The target was a DUSAM domain-containing protein from Corallococcus.

Target sequence: MTSDDWRKVIDLGLALANGADLPQDPEMPELLRRMAPEVGLSRADANAALASAADTASLVREIHRRTREGTYRLGRAFGASDSLKMSGDRAGARKVLEDAMAAEVVPLYRAQLQAYLDHVDEPDDT

Starting binder sequence: MTRRERAYRELMEALRVAKRLLRLIERKYAPVKATGSPRAKKDKATIKFIKPAITLFEAEIEER

Predicted complex (target, then binder):
Amino acid sequence: MTSDDWRKVIDLGLALANGADLPQDPEMPELLRRMAPEVGLSRADANAALASAADTASLVREIHRRTREGTYRLGRAFGASDSLKMSGDRAGARKVLEDAMAAEVVPLYRAQLQAYLDHVDEPDDT
Amino acid sequence: MTRRERAYRELMEALRVAKRLLRLIERKYAPVKATGSPRAKKDKATIKFIKPAITLFEAEIEER
Repeated sequence: MTSDDWRKVIDLGLALANGADLPQDPEMPELLRRMAPEVGLSRADANAALASAADTASLVREIHRRTREGTYRLGRAFGASDSLKMSGDRAGARKVLEDAMAAEVVPLYRAQLQAYLDHVDEPDDT
Repeated sequence: MTRRERAYRELMEALRVAKRLLRLIERKYAPVKATGSPRAKKDKATIKFIKPAITLFEAEIEER
């Protein structure tokens, strides 16, 4: 899973939101199979959706929606934690990240929260 | 401030935080990057996951 994969699926979702058709790209089905579990959709449901153009479009829209919502969840946690840290409340900064982690079920977002959590107690200027 | 404007400012703040973390790791821990030490593995994981987070924040900001 790469940054390019995320950009590709975001671009597909934006194309649909703007009224364009999905491209006839032979690599798109495997991209969607790979990306659906990353946002908490089952691989079986993704495979089933690929059986028709309409269900494929619905799958793209759902992956995009979940990616957007997960991105906002992540951003709020990062910002709230940093704000507490800058005000001197390190315990609160850690708690924000731990609470977000406890509620998060998507492996990518859990890994991103953990990466910040691993560094939340470190001094900024050393 | 509208709901849309608040979301934009939250994404900008998140992006700032993520970039600062990435910058600190790249500056402070670059010398240990090539080893298999616990610190090098931690820094590798941070870079691996924080870069896509930056991409996701930037994409949402650009959409607005």

All complex structures were predicted, and each effect on binding was computed from them rather than measured.

The first candidate carried leucine in place of Lys51 in the binder's second helix. Predicted binding was greatly reduced, and the starting design was kept. The lysine had only grazed the target's Ser3, so its contacts did not explain why the variant could not be reliably positioned on the target.

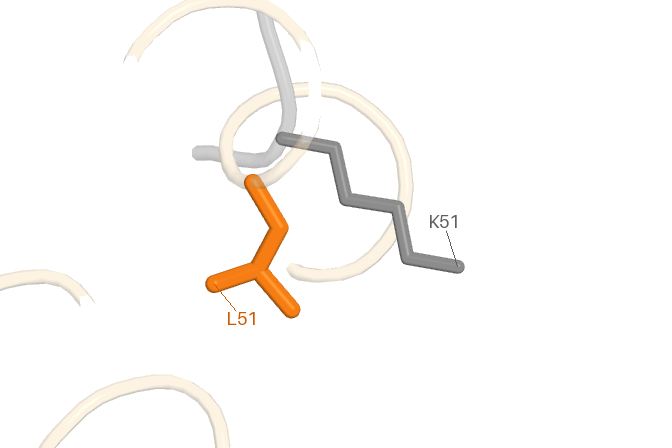
Leucine (orange) in place of Lys51 (gray), overlaid on the earlier pose, with no target residue (otherwise blue) near enough to draw. Only one of the repeated predictions is pictured each time, with dashes for its possible hydrogen bonds; the discussion ignores those that don't recur across predictions.

Phenylalanine in place of Glu60, further along that helix, was predicted to strengthen binding and was adopted. The glutamate had touched the target's Thr71 and formed a salt bridge with its Arg68. The ring lay against both and also reached target residues Ile10, His64 and Thr67, while binder Glu63 gained a hydrogen bond to His64. Broader packing apparently outweighed the lost charge pair.

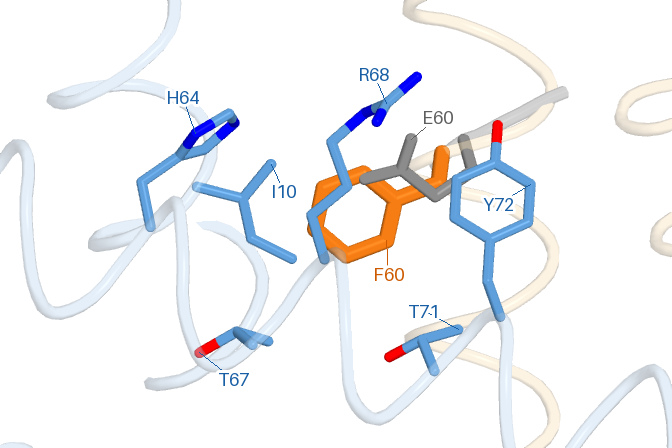
Phenylalanine in place of Glu60, with target Ile10, His64, Thr67, Arg68 and Thr71.

Lysine in place of the new Phe60 was computed to be unfavorable, so phenylalanine stayed. Lysine touched only Arg68 and Tyr72 of the target, and binder Leu56 lost contact with target Thr71. Poorer packing and a positive charge beside Arg68 probably both contributed.

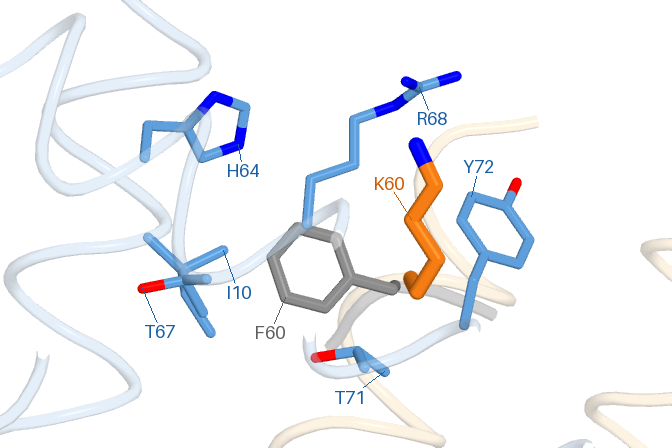
Lysine in place of Phe60, with target Ile10, His64, Arg68, Thr71 and Tyr72.

The next candidate combined isoleucine in place of Phe49, tryptophan in place of Ile50 and tryptophan in place of Glu58, all in the second helix. Predicted binding was reduced, and none was kept. Ile49 preserved the contacts with target Ala111 and Gln112. Trp50 still met target Ala115 but exchanged Phe78 for Tyr116, and Trp58 gave up a salt bridge to target Arg7 without finding a lasting partner. Either the bulk at position 50 or the lost bridge could have mattered, but their effects were not separated.

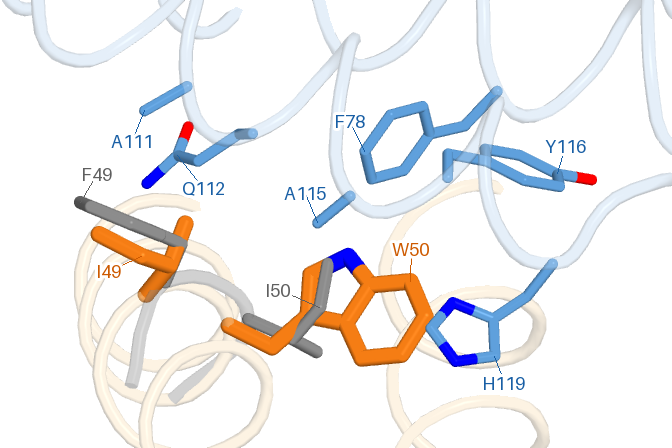
Tryptophan in place of Ile50 and isoleucine in place of Phe49, with target Phe78, Ala111, Gln112, Ala115 and Tyr116.

Leucine in place of Ala53, midway along the second helix, left predicted binding about unchanged and was not retained. The longer side chain added target Leu74 and Phe78 to alanine's contact with Gln112. However, binder Phe57 lost those same partners, suggesting that packing had merely passed between neighbors.

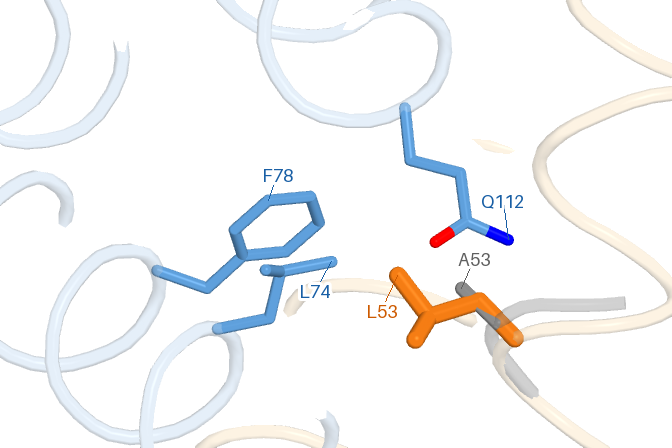
Leucine in place of Ala53, with target Leu74, Phe78 and Gln112.

With glutamate in place of Arg39, near the start of the second helix, predicted binding was much the same, and arginine stayed. Target Glu122 lost its salt bridges to both Arg39 and Lys28 of the binder, and the new glutamate made no consistent contact. These peripheral charge pairs seemed to contribute little.

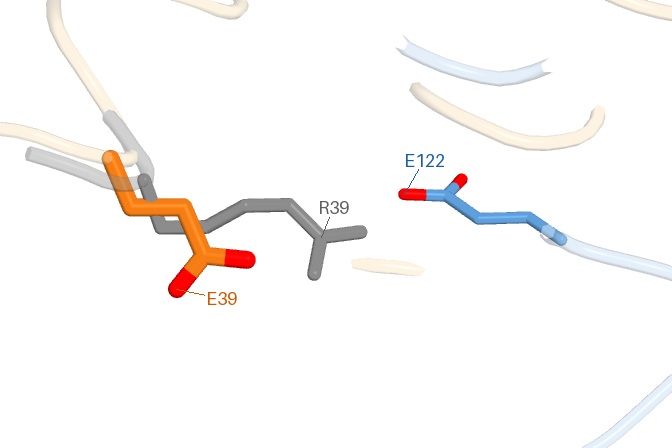
Glutamate in place of Arg39, with target Glu122.

Serine in place of Phe49 was computed to be neutral and was set aside. Contact with target Ala111 disappeared, but the backbone hydrogen bond to target Gln112 survived, and serine rested against that residue. The aromatic ring therefore appeared dispensable.

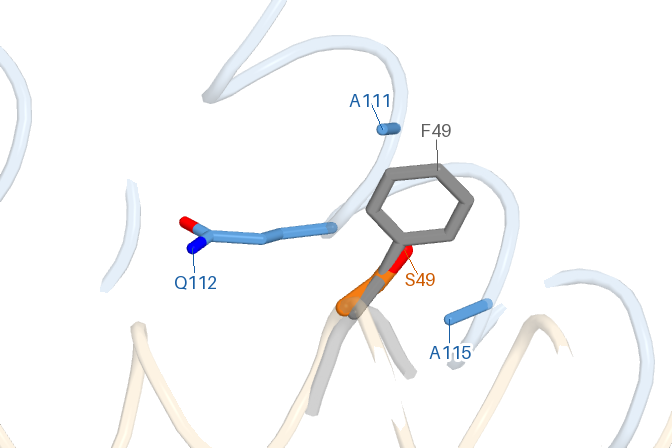
Serine in place of Phe49, with target Ala111, Gln112 and Ala115.

Glutamine in place of Glu63, at the end of the second helix, made no clear difference to predicted binding and was not kept. The amide lost the salt bridge to target Arg68 but still touched Leu14 and hydrogen-bonded to His64 on the target. A negative charge seemed unnecessary here.

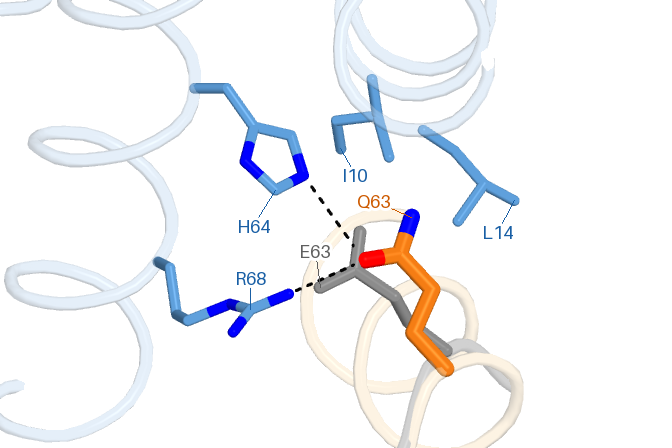
Glutamine in place of Glu63, with target Leu14, His64 and Arg68.

Serine in place of Phe57, in the same helix, was predicted to weaken binding severely and was rejected. The ring had covered target Thr71, Leu74, Gly75 and Phe78, whereas serine scarcely reached Thr71. Contacts also shifted elsewhere, with binder Ala18 parting from Phe78. A small polar side chain presumably left this largely hydrophobic patch unfilled.

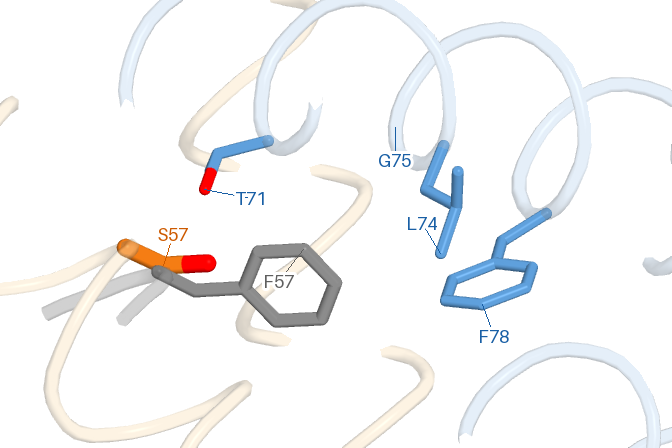
Serine in place of Phe57, with target Thr71, Leu74, Gly75 and Phe78.

In the first helix, isoleucine in place of Val17 left predicted binding essentially unchanged, so valine remained. Isoleucine kept the contacts with target Asp82 and Tyr116 and added Phe78. Binder Ala18 lost its own contact with Phe78 and salt bridges elsewhere lapsed, possibly offsetting the gain.

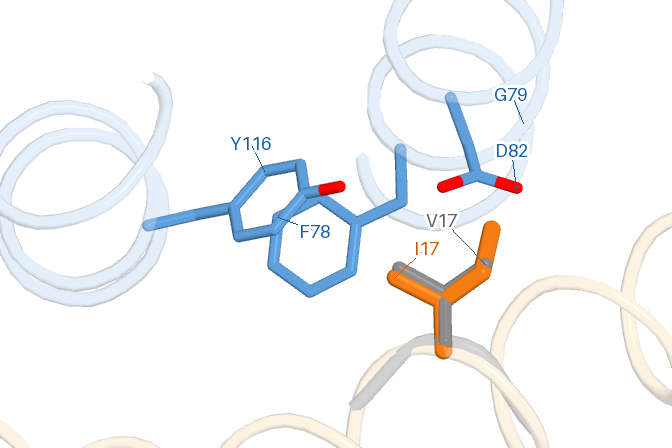
Isoleucine in place of Val17, with target Phe78, Asp82 and Tyr116.

Aspartate in place of Pro52 improved predicted binding and joined Phe60 in the best design so far. Proline had only brushed target Ser3, Trp6 and Gln112, whereas aspartate settled against Trp6. Elsewhere, binder Leu24 met target His119 and Glu122, binder Lys42 traded its earlier contacts with target Asp118 for a salt bridge, and binder Thr46 lost a hydrogen bond to His119. Because proline interrupts helical hydrogen bonding, its removal from the second helix may have mattered as much as the new side chain.

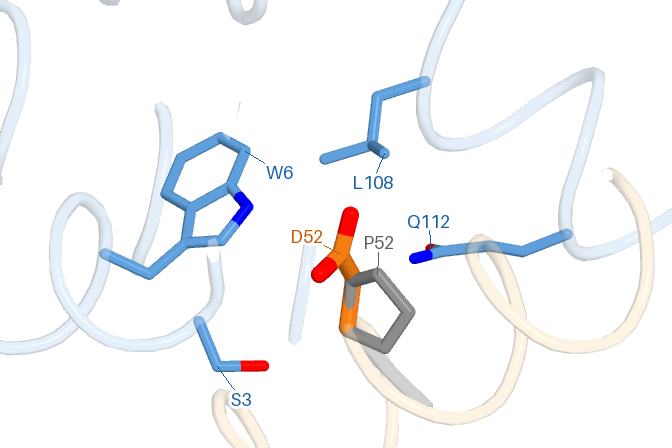
Aspartate in place of Pro52, with target Ser3, Trp6 and Gln112.

Glutamine in place of Thr46, earlier in that helix, was computed to be favorable and was carried forward. Like threonine, it lay against target Ala115, but it also hydrogen-bonded to target Asp118 and His119. The longer reach of its amide probably accounted for the gain, although binder Leu24 and Asp52 each lost some packing.

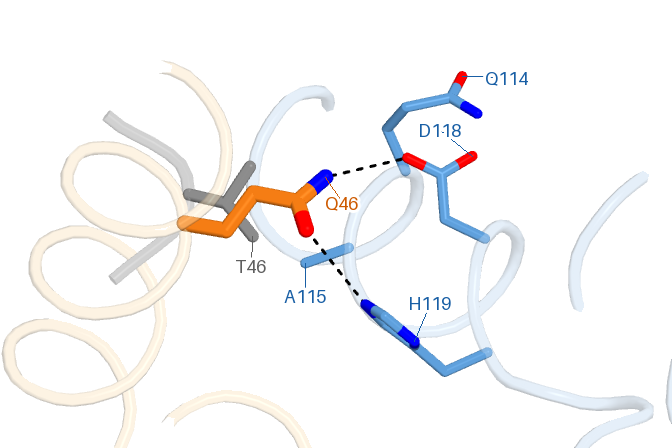
Glutamine in place of Thr46, with target Ala115, Asp118 and His119.

A candidate with leucine in place of Asp43 was expected neither to help nor to hurt, and was dropped. The aspartate, in the second helix, had no regular target partner, and leucine only skimmed target His119. Despite added contacts elsewhere, this position seemed too marginal to matter.

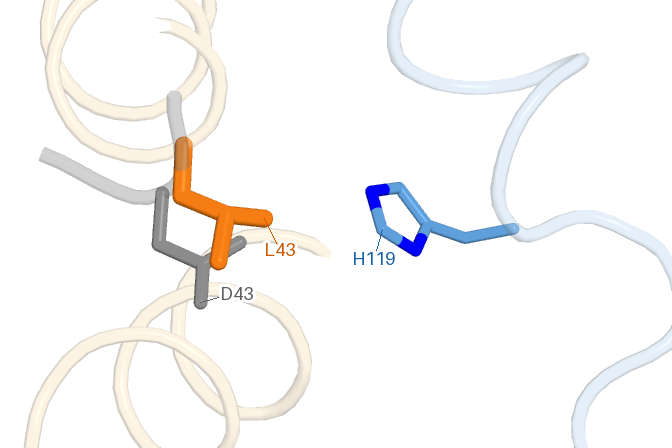
Leucine in place of Asp43, with target His119.

With methionine in place of Ile50, predicted binding was about unchanged, and isoleucine stayed. Both touched target Gln112, but methionine reached the target's Phe78 instead of its Ala115. This looked like an even exchange of hydrophobic contacts.

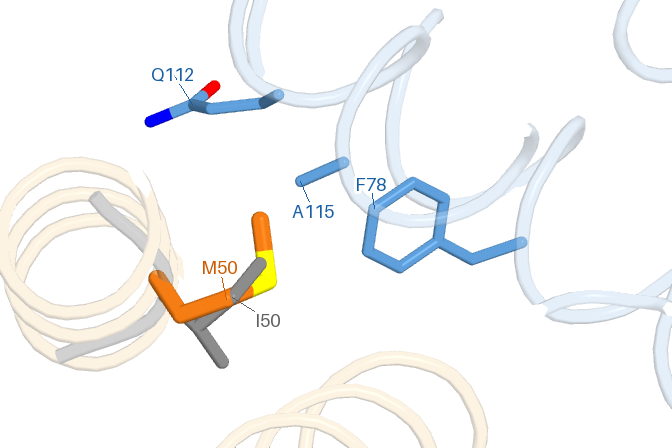
Methionine in place of Ile50, with target Phe78, Gln112 and Ala115.

Leucine in place of Ala7 and valine in place of Leu21, both in the first helix, were tried with isoleucine in place of the terminal Arg64. The set was computed to be neutral and was not adopted. Leu7 touched target Tyr72 as alanine had, the shorter Val21 kept target Tyr116 but lost His119, and Ile64 gave up a faint contact with Tyr72. Small opposing effects could have been hidden in the combination.

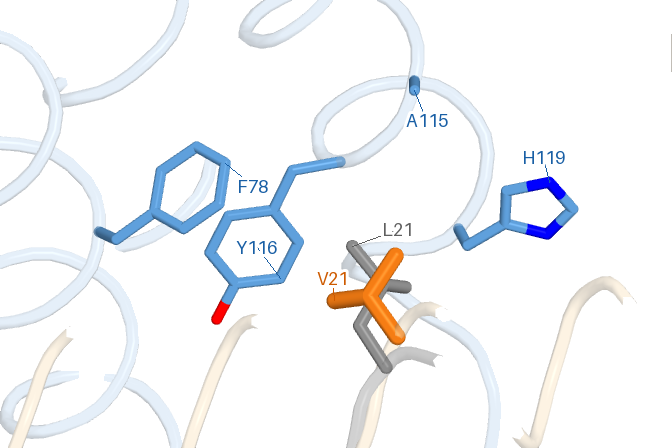
Valine in place of Leu21, with target Phe78, Ala115, Tyr116 and His119.

Histidine in place of Ile25, in the first helix, was expected to hurt binding and was discarded. Both side chains lay against target His119, but binder Gln46 lost its hydrogen bond to that residue. The polar ring may have disturbed an arrangement that isoleucine supported.

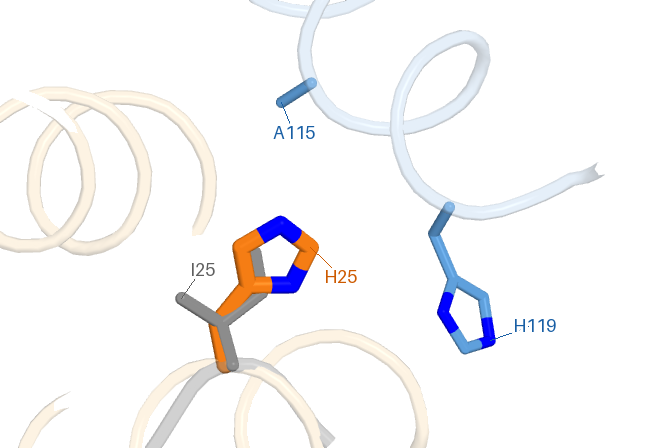
Histidine in place of Ile25, with target Ala115 and His119.

Another candidate combined histidine in place of Glu13, glycine in place of Ala14 and alanine in place of Phe49. Predicted binding was improved, and all three were kept. In the first helix, Glu13 had held a negative charge near target Asp82, whereas histidine hydrogen-bonded to Asp82 and touched target Gly79. Gly14 had less contact with target Gly75 than alanine had. Ala49 preserved the contact with target Ala111 and the backbone hydrogen bond to Gln112, and binder Asp52 gained a hydrogen bond to target Trp6. Relief of charge repulsion was a plausible cause, but no substitution in this set was tested alone.

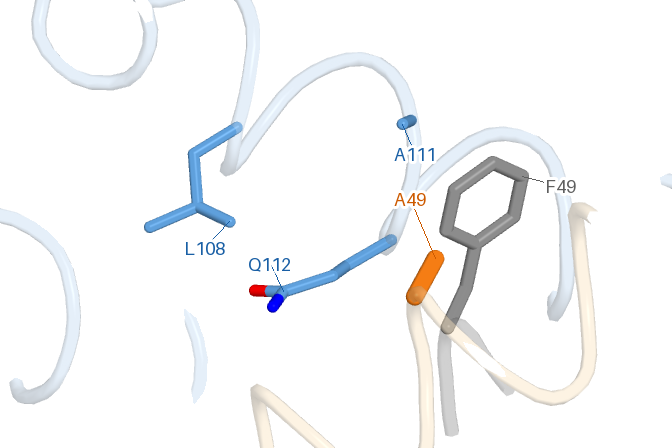
Alanine in place of Phe49, with target Leu108, Ala111 and Gln112.

That candidate was the best overall, with predicted binding greatly improved over the start. It carried His13, Gly14, Gln46, Ala49, Asp52 and Phe60.

Final binder sequence: MTRRERAYRELMHGLRVAKRLLRLIERKYAPVKATGSPRAKKDKAQIKAIKDAITLFEAFIEER

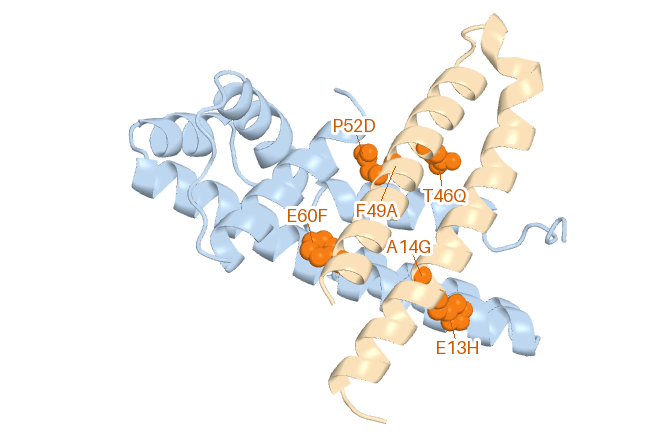
The final complex, with the target pale blue, the binder pale orange and side chains that differ from the start as orange spheres.

Overall, the predictions favored large hydrophobic rings at binder positions 57 and 60, the first over target Thr71, Leu74 and Gly75 and the second among target Ile10, His64, Thr67 and Arg68. Around target Asp118 and His119, they favored a hydrogen-bonding glutamine at binder position 46 and a nonpolar isoleucine at 25. Aspartate was preferred to proline at 52, beside target Trp6, while histidine at 13, facing target Asp82, had support only in combination. Position 49 tolerated small side chains, and extra bulk at 17 or 53 brought no predicted gain, nor did the salt bridges from 39 and 63 appear necessary. The changes to avoid, on these predictions, were serine at 57, lysine at 60 beside target Arg68, histidine at 25, the combination containing tryptophans at 50 and 58, and, for reasons the contacts did not reveal, leucine in place of Lys51.